# Minibinder edits against a PqqD family protein

The target is a PqqD family protein from Bacillota.

Target sequence: MTIQTINDFKNKFIIINYAFFTDIFTKPIWGDMGEDTASITLTVVNDTWHLHFIRTQSGEPYPLSDTVCNVIDEYEKDLTDEELYEFLAHHNIMKEFEDAVLML

Starting binder sequence: GIKVTKIKEFIRDPKKREKARKELEEIIEEVIKALERQGLDAEIEGEMQPEKGGALLLVRVRIYDPKTGELIKKLEIRRKVPLQ

Co-folded model of the target and the binder:
């Protein structure tokens, strides 16, 4: 088993950006078939996880190489190891988090 | 007015970080010019992250009505750039 505790991962870690779909916002009633995605950026500051959560909706075609998204929800929060564990479990993204850390 | 409030630089290699910073500053300058043409107030944050083969550049813009001060739009601009 290669899974390490969230606390052990803290020492390996500067940043993860991870995006996942949320089922709530994939309904076809969105006009241009835009889908909501949620992304998280996790950093470690003073032995504490800092979460930046951003929910975006891709709604505008952009002719340049850039992608422009509408931000429909956003927050930042400091998390304990237990709070981060519960956040990852709640969104069912524990495996993705582990994989992101192990690829650092 | 228009204010750049934070630049977060999450790239450790100094040469790659400097190249990413130049690209990020170019995006921010383009955004500032567009907002100025529309007479809008804004707060701009920039961020760079390592990515396979280069960097992900993120510019987050909070746009305010200059007359009321109300937040009217939040955008995120993403650009992937190769770094060598």
């Amino acid at each position: 088993m290669t899974i390490q505790t969230i606390n052990d991962f803290k020492n390996k870690f500067i940043i993860i950006n991870y995006a996942f779909f949320t089922d709530i916002f994939t309904k076809p009633i969105w006009g241009d078939m835009g889908e909501d995605t949620a992304s998280i950026t996790l950093t470690v500051v003073n032995d504490t996880w800092h979460l930046h959560f951003i929910r975006t909706q891709s709604g505008e075609p952009y002719p340049l190489s850039d992608t422009v998204c509408n931000v429909i929800d956003e927050y930042e929060k400091d998390l304990t190891d237990e709070e981060l564990y519960e956040f990852l479990a709640h969104h069912n993204i524990m495996k993705e988090f582990e994989d992101a850390v192990l690829m650092l | 007015g228009i204010k750049v409030t934070k630049i977060k630089e999450f790239i450790r290699d100094p040469k790659k970080r400097e190249k990413a910073r130049k690209e990020l500053e170019e995006i921010i300058e383009e955004v500032i010019k567009a907002l100025e043409r529309q007479g809008l107030d804004a707060e701009i944050e920039g961020e760079m992250q390592p990515e396979k083969g280069g960097a992900l550049l993120l510019v987050r813009v909070r746009i305010y009505d200059p007359k009321t001060g109300e937040l009217i739009k939040k955008l995120e601009i993403r650009r992937k750039v190769p770094l060598q």

Nothing here is measured in a lab: the structures are predictions, and each effect is judged from the computed interface.

## p.Arg62Tyr and p.Lys74Trp

Combining p.Arg62Tyr with p.Lys74Trp is predicted to be damaging. In the parent sequence, Arg62 (strand 4) and Lys74 (strand 5) form salt bridges with target Glu74, which neutral aromatics cannot do. Lost charge pairing is a plausible cause, but this design has no reliable pose.

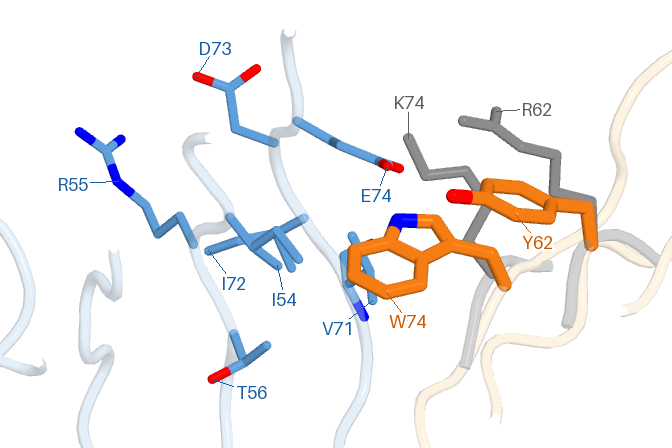
p.Arg62Tyr and p.Lys74Trp laid onto the parent's pose near target Val71 and Glu74, with old side chains gray, new ones orange and target residues blue. Only one of the repeated predictions is pictured each time, with dashes for its possible hydrogen bonds; the text follows the consensus of the predictions, so the two can differ.

## p.Lys8Glu and p.Phe10Val

With p.Lys8Glu and p.Phe10Val, predicted affinity decreases. The binder's Lys8, in strand 2, only grazes target His52, while its loop residue Phe10 rests on target Thr43. Valine may be too small to replace that ring, although the uncertain pose prevents checking.

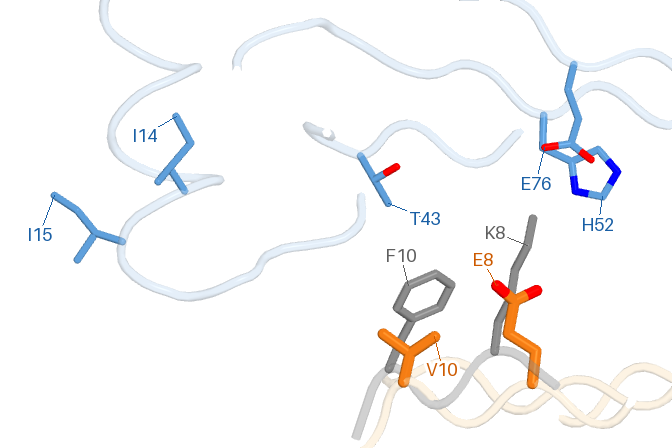
p.Lys8Glu and p.Phe10Val beside target Thr43, His52 and Glu76.

## p.Glu47Ala and p.Glu76Asn

The pair p.Glu47Ala and p.Glu76Asn is predicted to be damaging. Binder Glu47 (strand 3) brushes target Thr41, and binder Glu76 (strand 5) pairs its backbone with target Cys69. Asparagine could keep that pairing, and the design cannot be placed reliably, so the cause is unclear.

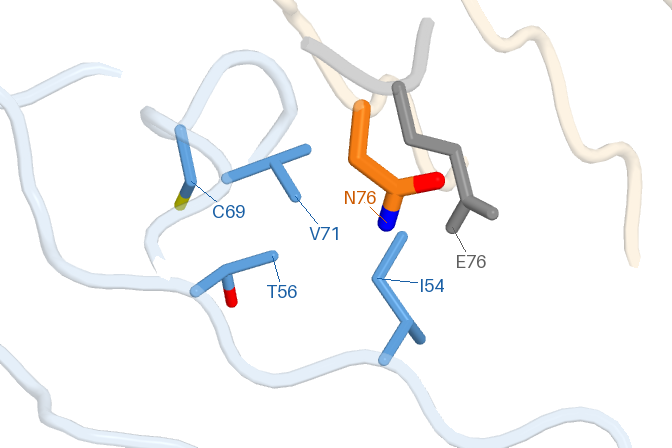
p.Glu76Asn beside target Ile54, Thr56 and Cys69.

## p.Lys6Glu and p.Lys73Tyr

After p.Lys6Glu and p.Lys73Tyr, predicted affinity decreases, and the pose is uncertain. Binder Lys6 has no consistent target partner, and Lys73 only skims target Glu60 and Asn70. These slight contacts do not explain the loss.

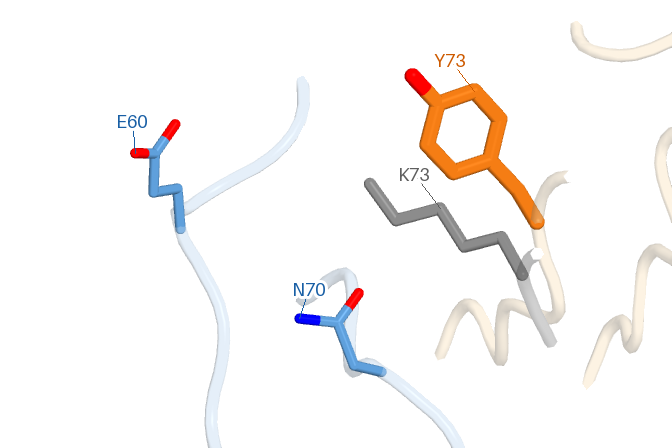
p.Lys73Tyr beside target Glu60 and Asn70.

## p.Lys74Leu

On its own, p.Lys74Leu is predicted to be tolerated. Leucine cannot form the salt bridge to target Glu74, but might still lie against target Val71. The pose is unreliable, making this weak evidence that the charge is dispensable. The starting binder remains the parent sequence.

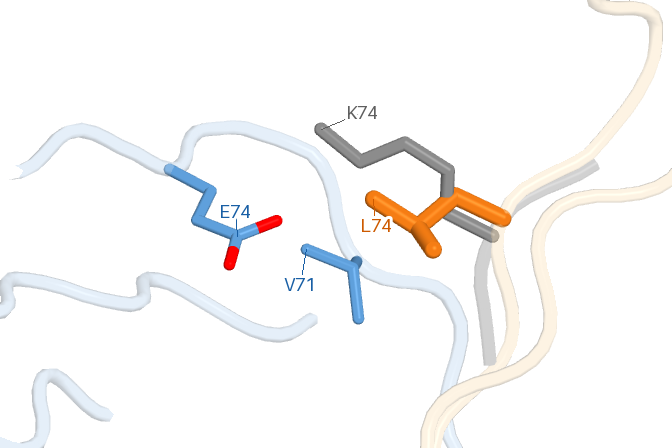
p.Lys74Leu beside target Val71 and Glu74.

## p.Leu75Met and p.Glu76Met

Together, p.Leu75Met and p.Glu76Met are predicted to be strongly advantageous. On binder strand 5, Leu75 contacts target Val68 and Asn70, whereas Met75 reaches Pro61, Tyr62, Leu64 and Val68 in a target loop. Met76 keeps the backbone bond to target Cys69 and adds packing against Ile54 and Thr56. Binder Val31 also meets target Leu64, and Arg78 meets target Phe21.

Flexible, nonpolar methionines probably suit these largely hydrophobic surfaces, though their separate contributions are unknown. Both edits enter the parent sequence.

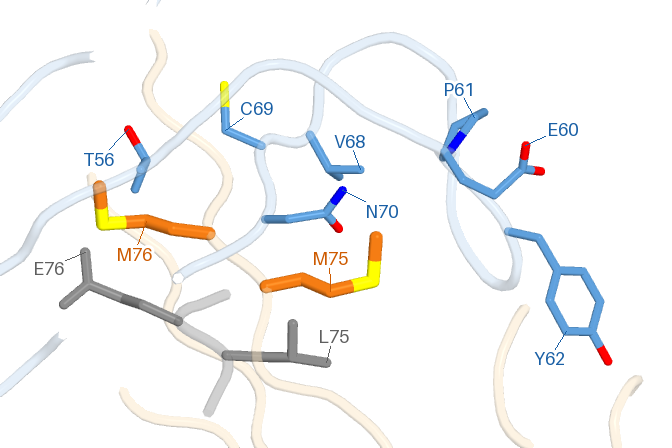
p.Leu75Met and p.Glu76Met beside target Thr56, Pro61, Tyr62, Val68 and Cys69.

## p.Leu56Arg and p.Leu58Phe

With p.Leu56Arg and p.Leu58Phe, predicted affinity increases. Both positions lie in binder strand 4 and contact target Phe21 before and after. An aromatic ring and a flat guanidinium group may cover that ring better than leucines do, but the unchanged partner leaves this an inference. Both edits are carried forward.

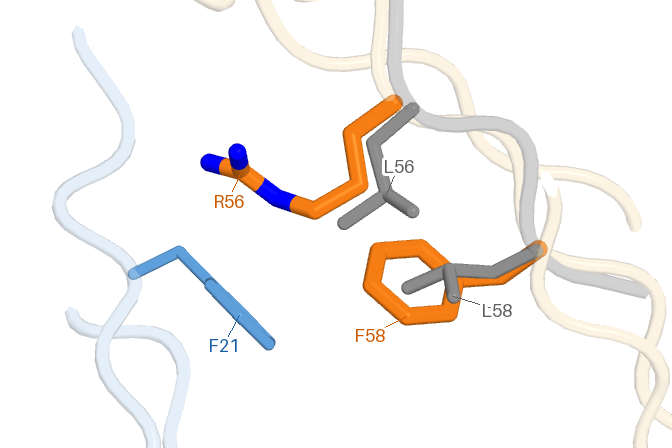
p.Leu56Arg and p.Leu58Phe around target Phe21.

## p.Arg60Glu and p.Lys74Gln

Introducing p.Arg60Glu and p.Lys74Gln is predicted to be damaging. Binder Arg60 (strand 4) lies against target His52 and Ile54, whereas Glu60 puts a negative charge near target Glu74. Binder Gln74 keeps its backbone bond to target Val71 but trades the salt bridge for a hydrogen bond. Both edits probably make this acidic spot less welcoming.

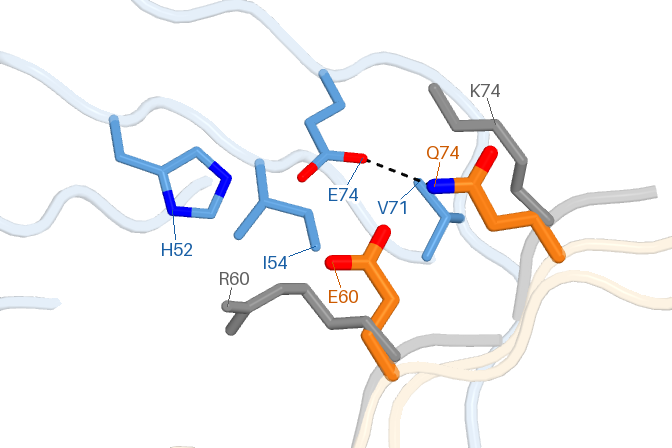
p.Arg60Glu and p.Lys74Gln beside target His52, Ile54, Val71 and Glu74.

## p.Glu47Val and p.Phe58His

For p.Glu47Val with p.Phe58His, predicted affinity decreases sharply. Binder His58 still meets target Phe21, though with a more polar ring, and Val47 has no stable target contact. The pose moves, and binder Gln49 loses its hydrogen bond to target Thr41. Either edit could be responsible.

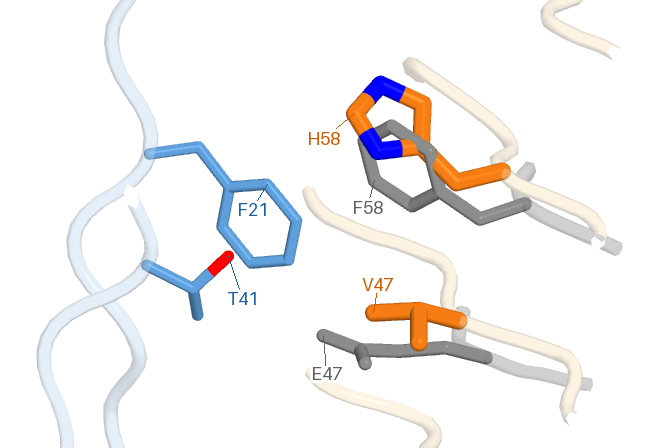
p.Glu47Val and p.Phe58His beside target Phe21 and Thr41.

## p.Lys8Glu and p.Arg78Met

The design carrying p.Lys8Glu and p.Arg78Met is predicted to be very damaging. Arg78, on binder strand 5, both lies against target Phe21 and forms a salt bridge with Asp23. Met78 gives up both for target Thr67, a likely cost. Binder Glu8 also loses the lysine's faint contacts with target His52 and Glu76.

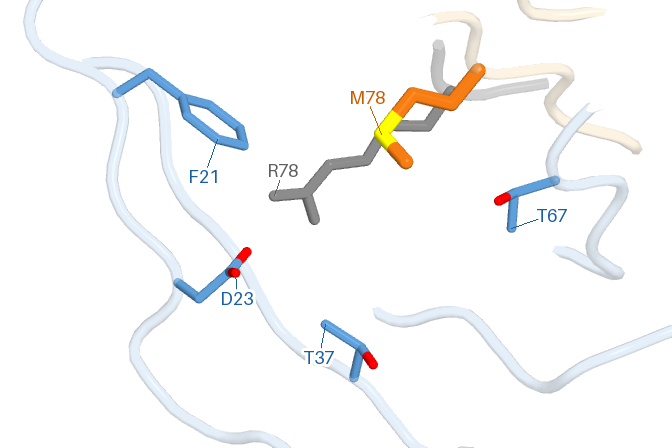
p.Arg78Met beside target Phe21, Asp23 and Thr67.

## p.Glu47Thr

The single edit p.Glu47Thr is predicted to be strongly damaging. Little is lost directly, just a light touch on target Thr41. However, binder Gln49 loses its hydrogen bond to that threonine, and Arg78 leaves target Phe21. Glu47 may therefore help position other interface residues.

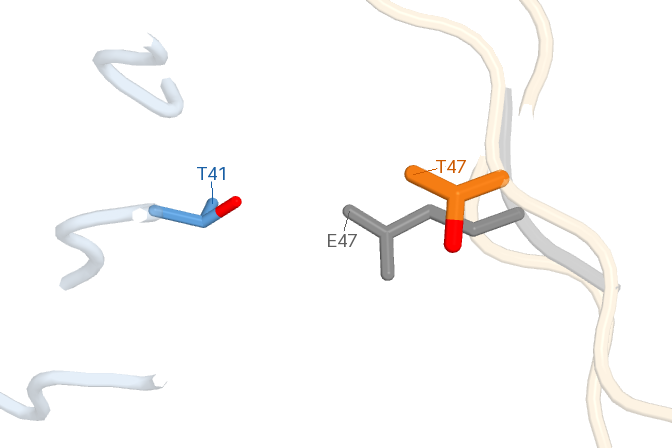
p.Glu47Thr beside target Thr41.

## p.Leu40Ala and p.Arg78Leu

When p.Leu40Ala accompanies p.Arg78Leu, predicted affinity decreases. Binder loop position 40 has no consistent target contact in either form. Leu78 abandons target Phe21 and Asp23 and only grazes Thr67, suggesting that a short, neutral side chain cannot do arginine's work here.

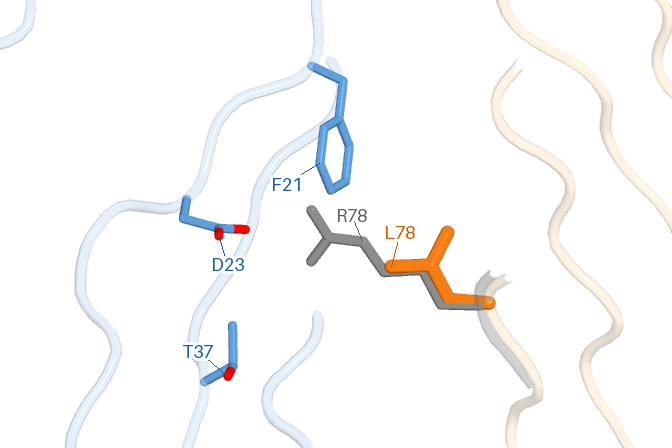
p.Arg78Leu beside target Phe21 and Asp23.

## p.Glu47Lys and p.Arg60Asn

Pairing p.Glu47Lys with p.Arg60Asn is predicted to be severely damaging. Binder Lys47 gains a hydrogen bond to target Thr41, but Gln49 loses its own and bonds to the backbone of target Ala19. The short Asn60 leaves target His52 and only brushes Ile54. The new bonds apparently do not compensate.

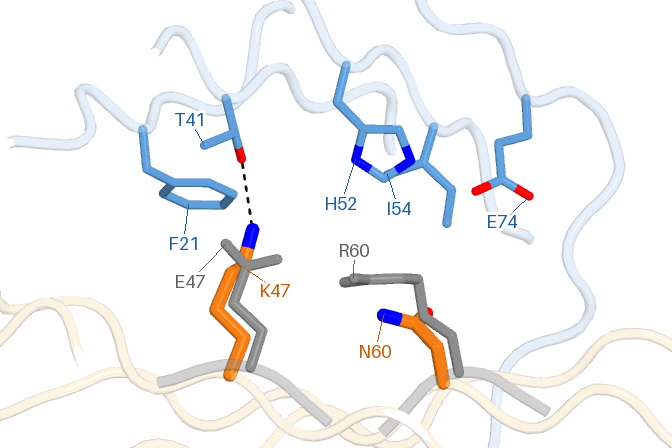
p.Glu47Lys and p.Arg60Asn beside target Thr41, His52 and Ile54.

## p.Phe10Gly and p.Met75Glu

With p.Phe10Gly and p.Met75Glu, predicted affinity decreases steeply, and no dependable pose emerges. Glycine removes the binder ring that covers target Asn17, Ala19 and Thr43. Glutamate brings a charge where methionine meets target Tyr62 and Val68. Either could disrupt packing.

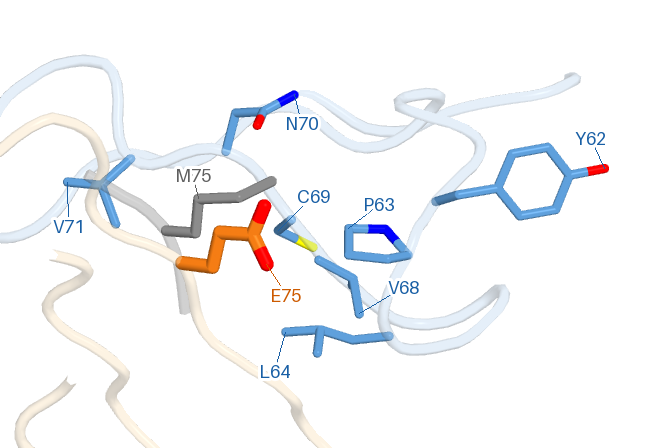
p.Met75Glu beside target Tyr62, Leu64 and Val68.

## p.Ile77Lys

The edit p.Ile77Lys is predicted to be advantageous. On binder strand 5, lysine keeps isoleucine's contact with target Val68 and adds a hydrogen bond to Ser65. Binder Gln38 now meets target Tyr62, and Lys73 bonds to the backbone of target Glu60 and Tyr62. A hydrocarbon stem with a polar tip seems to suit this loop. The edit joins the parent sequence.

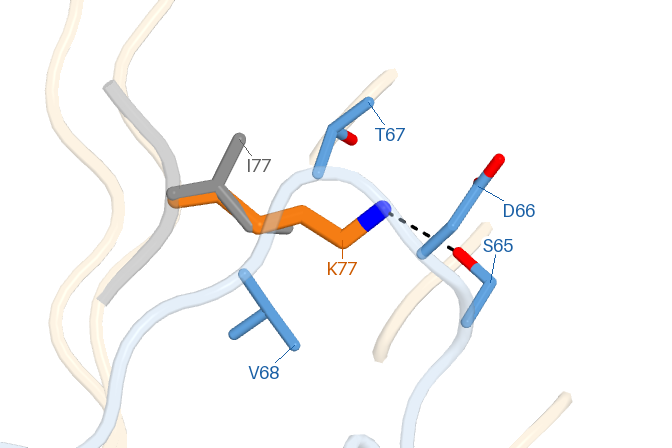
p.Ile77Lys beside target Ser65 and Val68.

## p.Glu47Asp

Shortening the side chain through p.Glu47Asp is predicted to be damaging. Aspartate keeps the charge but loses the slight contact with target Thr41, while binder Ala34 gains one with target Leu64. These changes explain little, but charge alone appears insufficient at position 47.

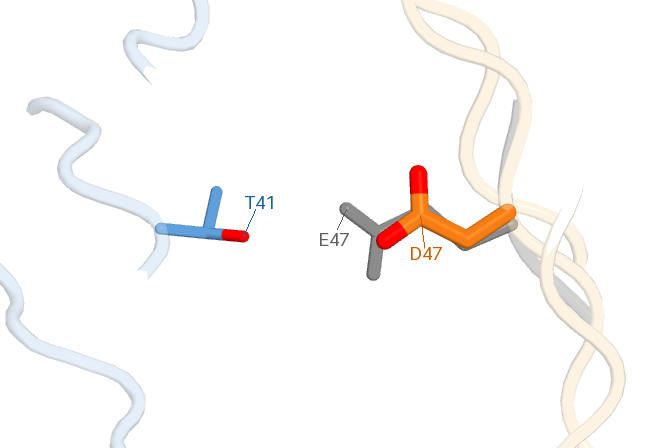
p.Glu47Asp beside target Thr41.

## p.Leu40Ala and p.Arg78Asn

For p.Leu40Ala plus p.Arg78Asn, predicted affinity decreases greatly. In this parent sequence, Leu40 contacts target Pro63, which alanine fails to reach. Binder Asn78 stays against target Phe21 but loses the salt bridge to Asp23, and Lys77 loses its bond to target Ser65. Both edits may contribute.

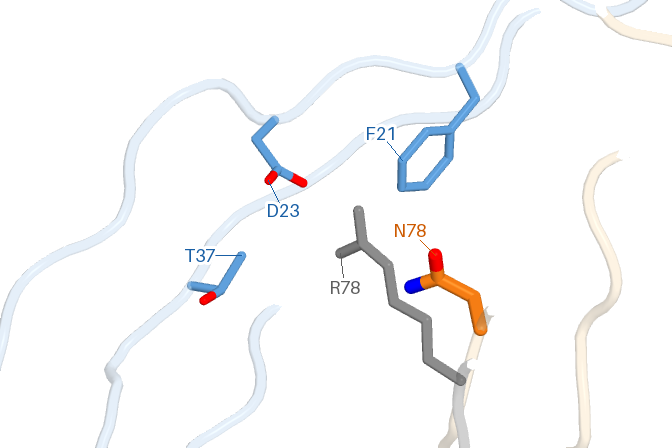
p.Arg78Asn beside target Phe21 and Asp23.

## p.Gln49Arg and p.Arg60Leu

The combination of p.Gln49Arg and p.Arg60Leu is predicted to be highly damaging. In binder strand 3, Arg49 retains glutamine's contacts with target Phe21 and Thr41 but loses Ala19. Binder Leu60 leaves target His52, and Glu30 ends up near the like-charged target Asp66. The cost may be spread across the interface.

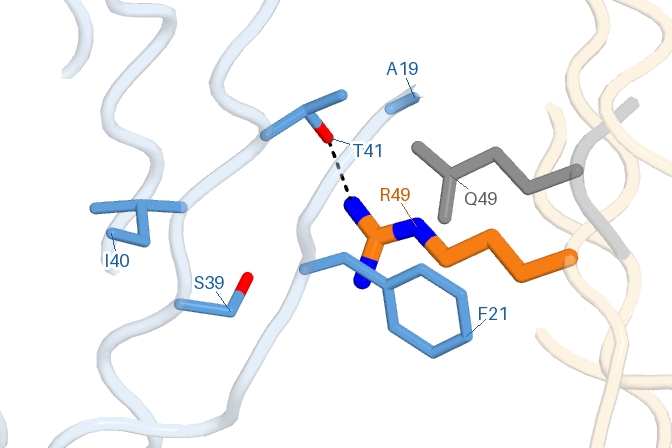
p.Gln49Arg beside target Ala19, Phe21 and Thr41.

## p.Lys77Glu

The charge reversal p.Lys77Glu is predicted to be tolerated. Binder Glu77 still lies against target Val68 and hydrogen-bonds to Thr67 instead of Ser65. Length and a polar tip thus seem more important than the sign of the charge. The parent sequence keeps lysine.

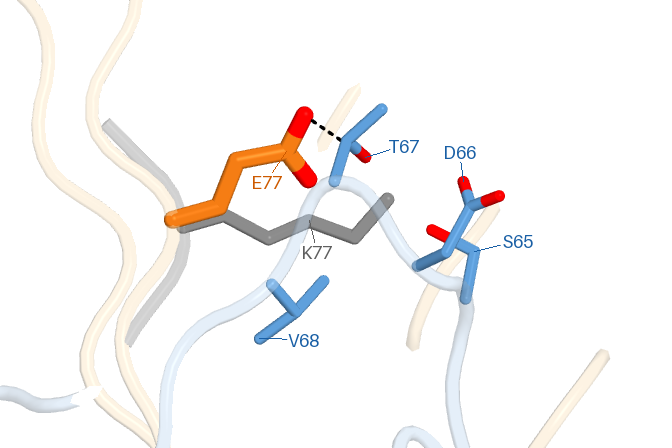
p.Lys77Glu beside target Ser65, Thr67 and Val68.

## What the predictions favor

The best design carries p.Leu56Arg, p.Leu58Phe, p.Leu75Met, p.Glu76Met and p.Ile77Lys. Its interface is confidently modelled, and its predicted affinity is far above that of the starting binder.

Final binder sequence: GIKVTKIKEFIRDPKKREKARKELEEIIEEVIKALERQGLDAEIEGEMQPEKGGARLFVRVRIYDPKTGELIKKMMKRRKVPLQ

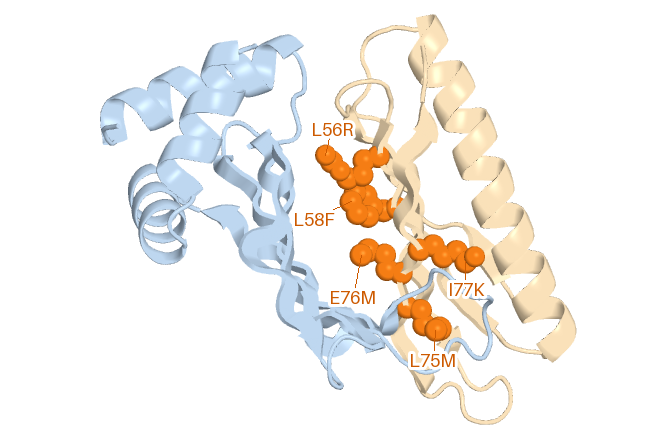
The final complex, with the target pale blue, the binder pale orange and side chains that differ from the start as orange spheres.

The predictions favor a binder strand that pairs with the backbone of target Cys69 and Val71. Along it, flexible nonpolar side chains at binder positions 75 and 76 cover the target's Pro61–Val68 loop and Ile54, and a long, polar-tipped residue of either charge suits position 77. Target Phe21 is best surrounded by binder Arg56, Phe58 and Arg78, the last also pairing with target Asp23.

The predictions also favor keeping binder Phe10 against target Ala19 and Thr43, Gln49 bonded to target Thr41, and Arg60 against target His52, though these residues are edited only in pairs. Binder Glu47 is worth keeping despite its slight contact, since every design that replaces it fares worse. Changes to avoid include an acid near target Glu74, a charge at binder position 75, and shorter, neutral replacements for binder Arg60 or Arg78.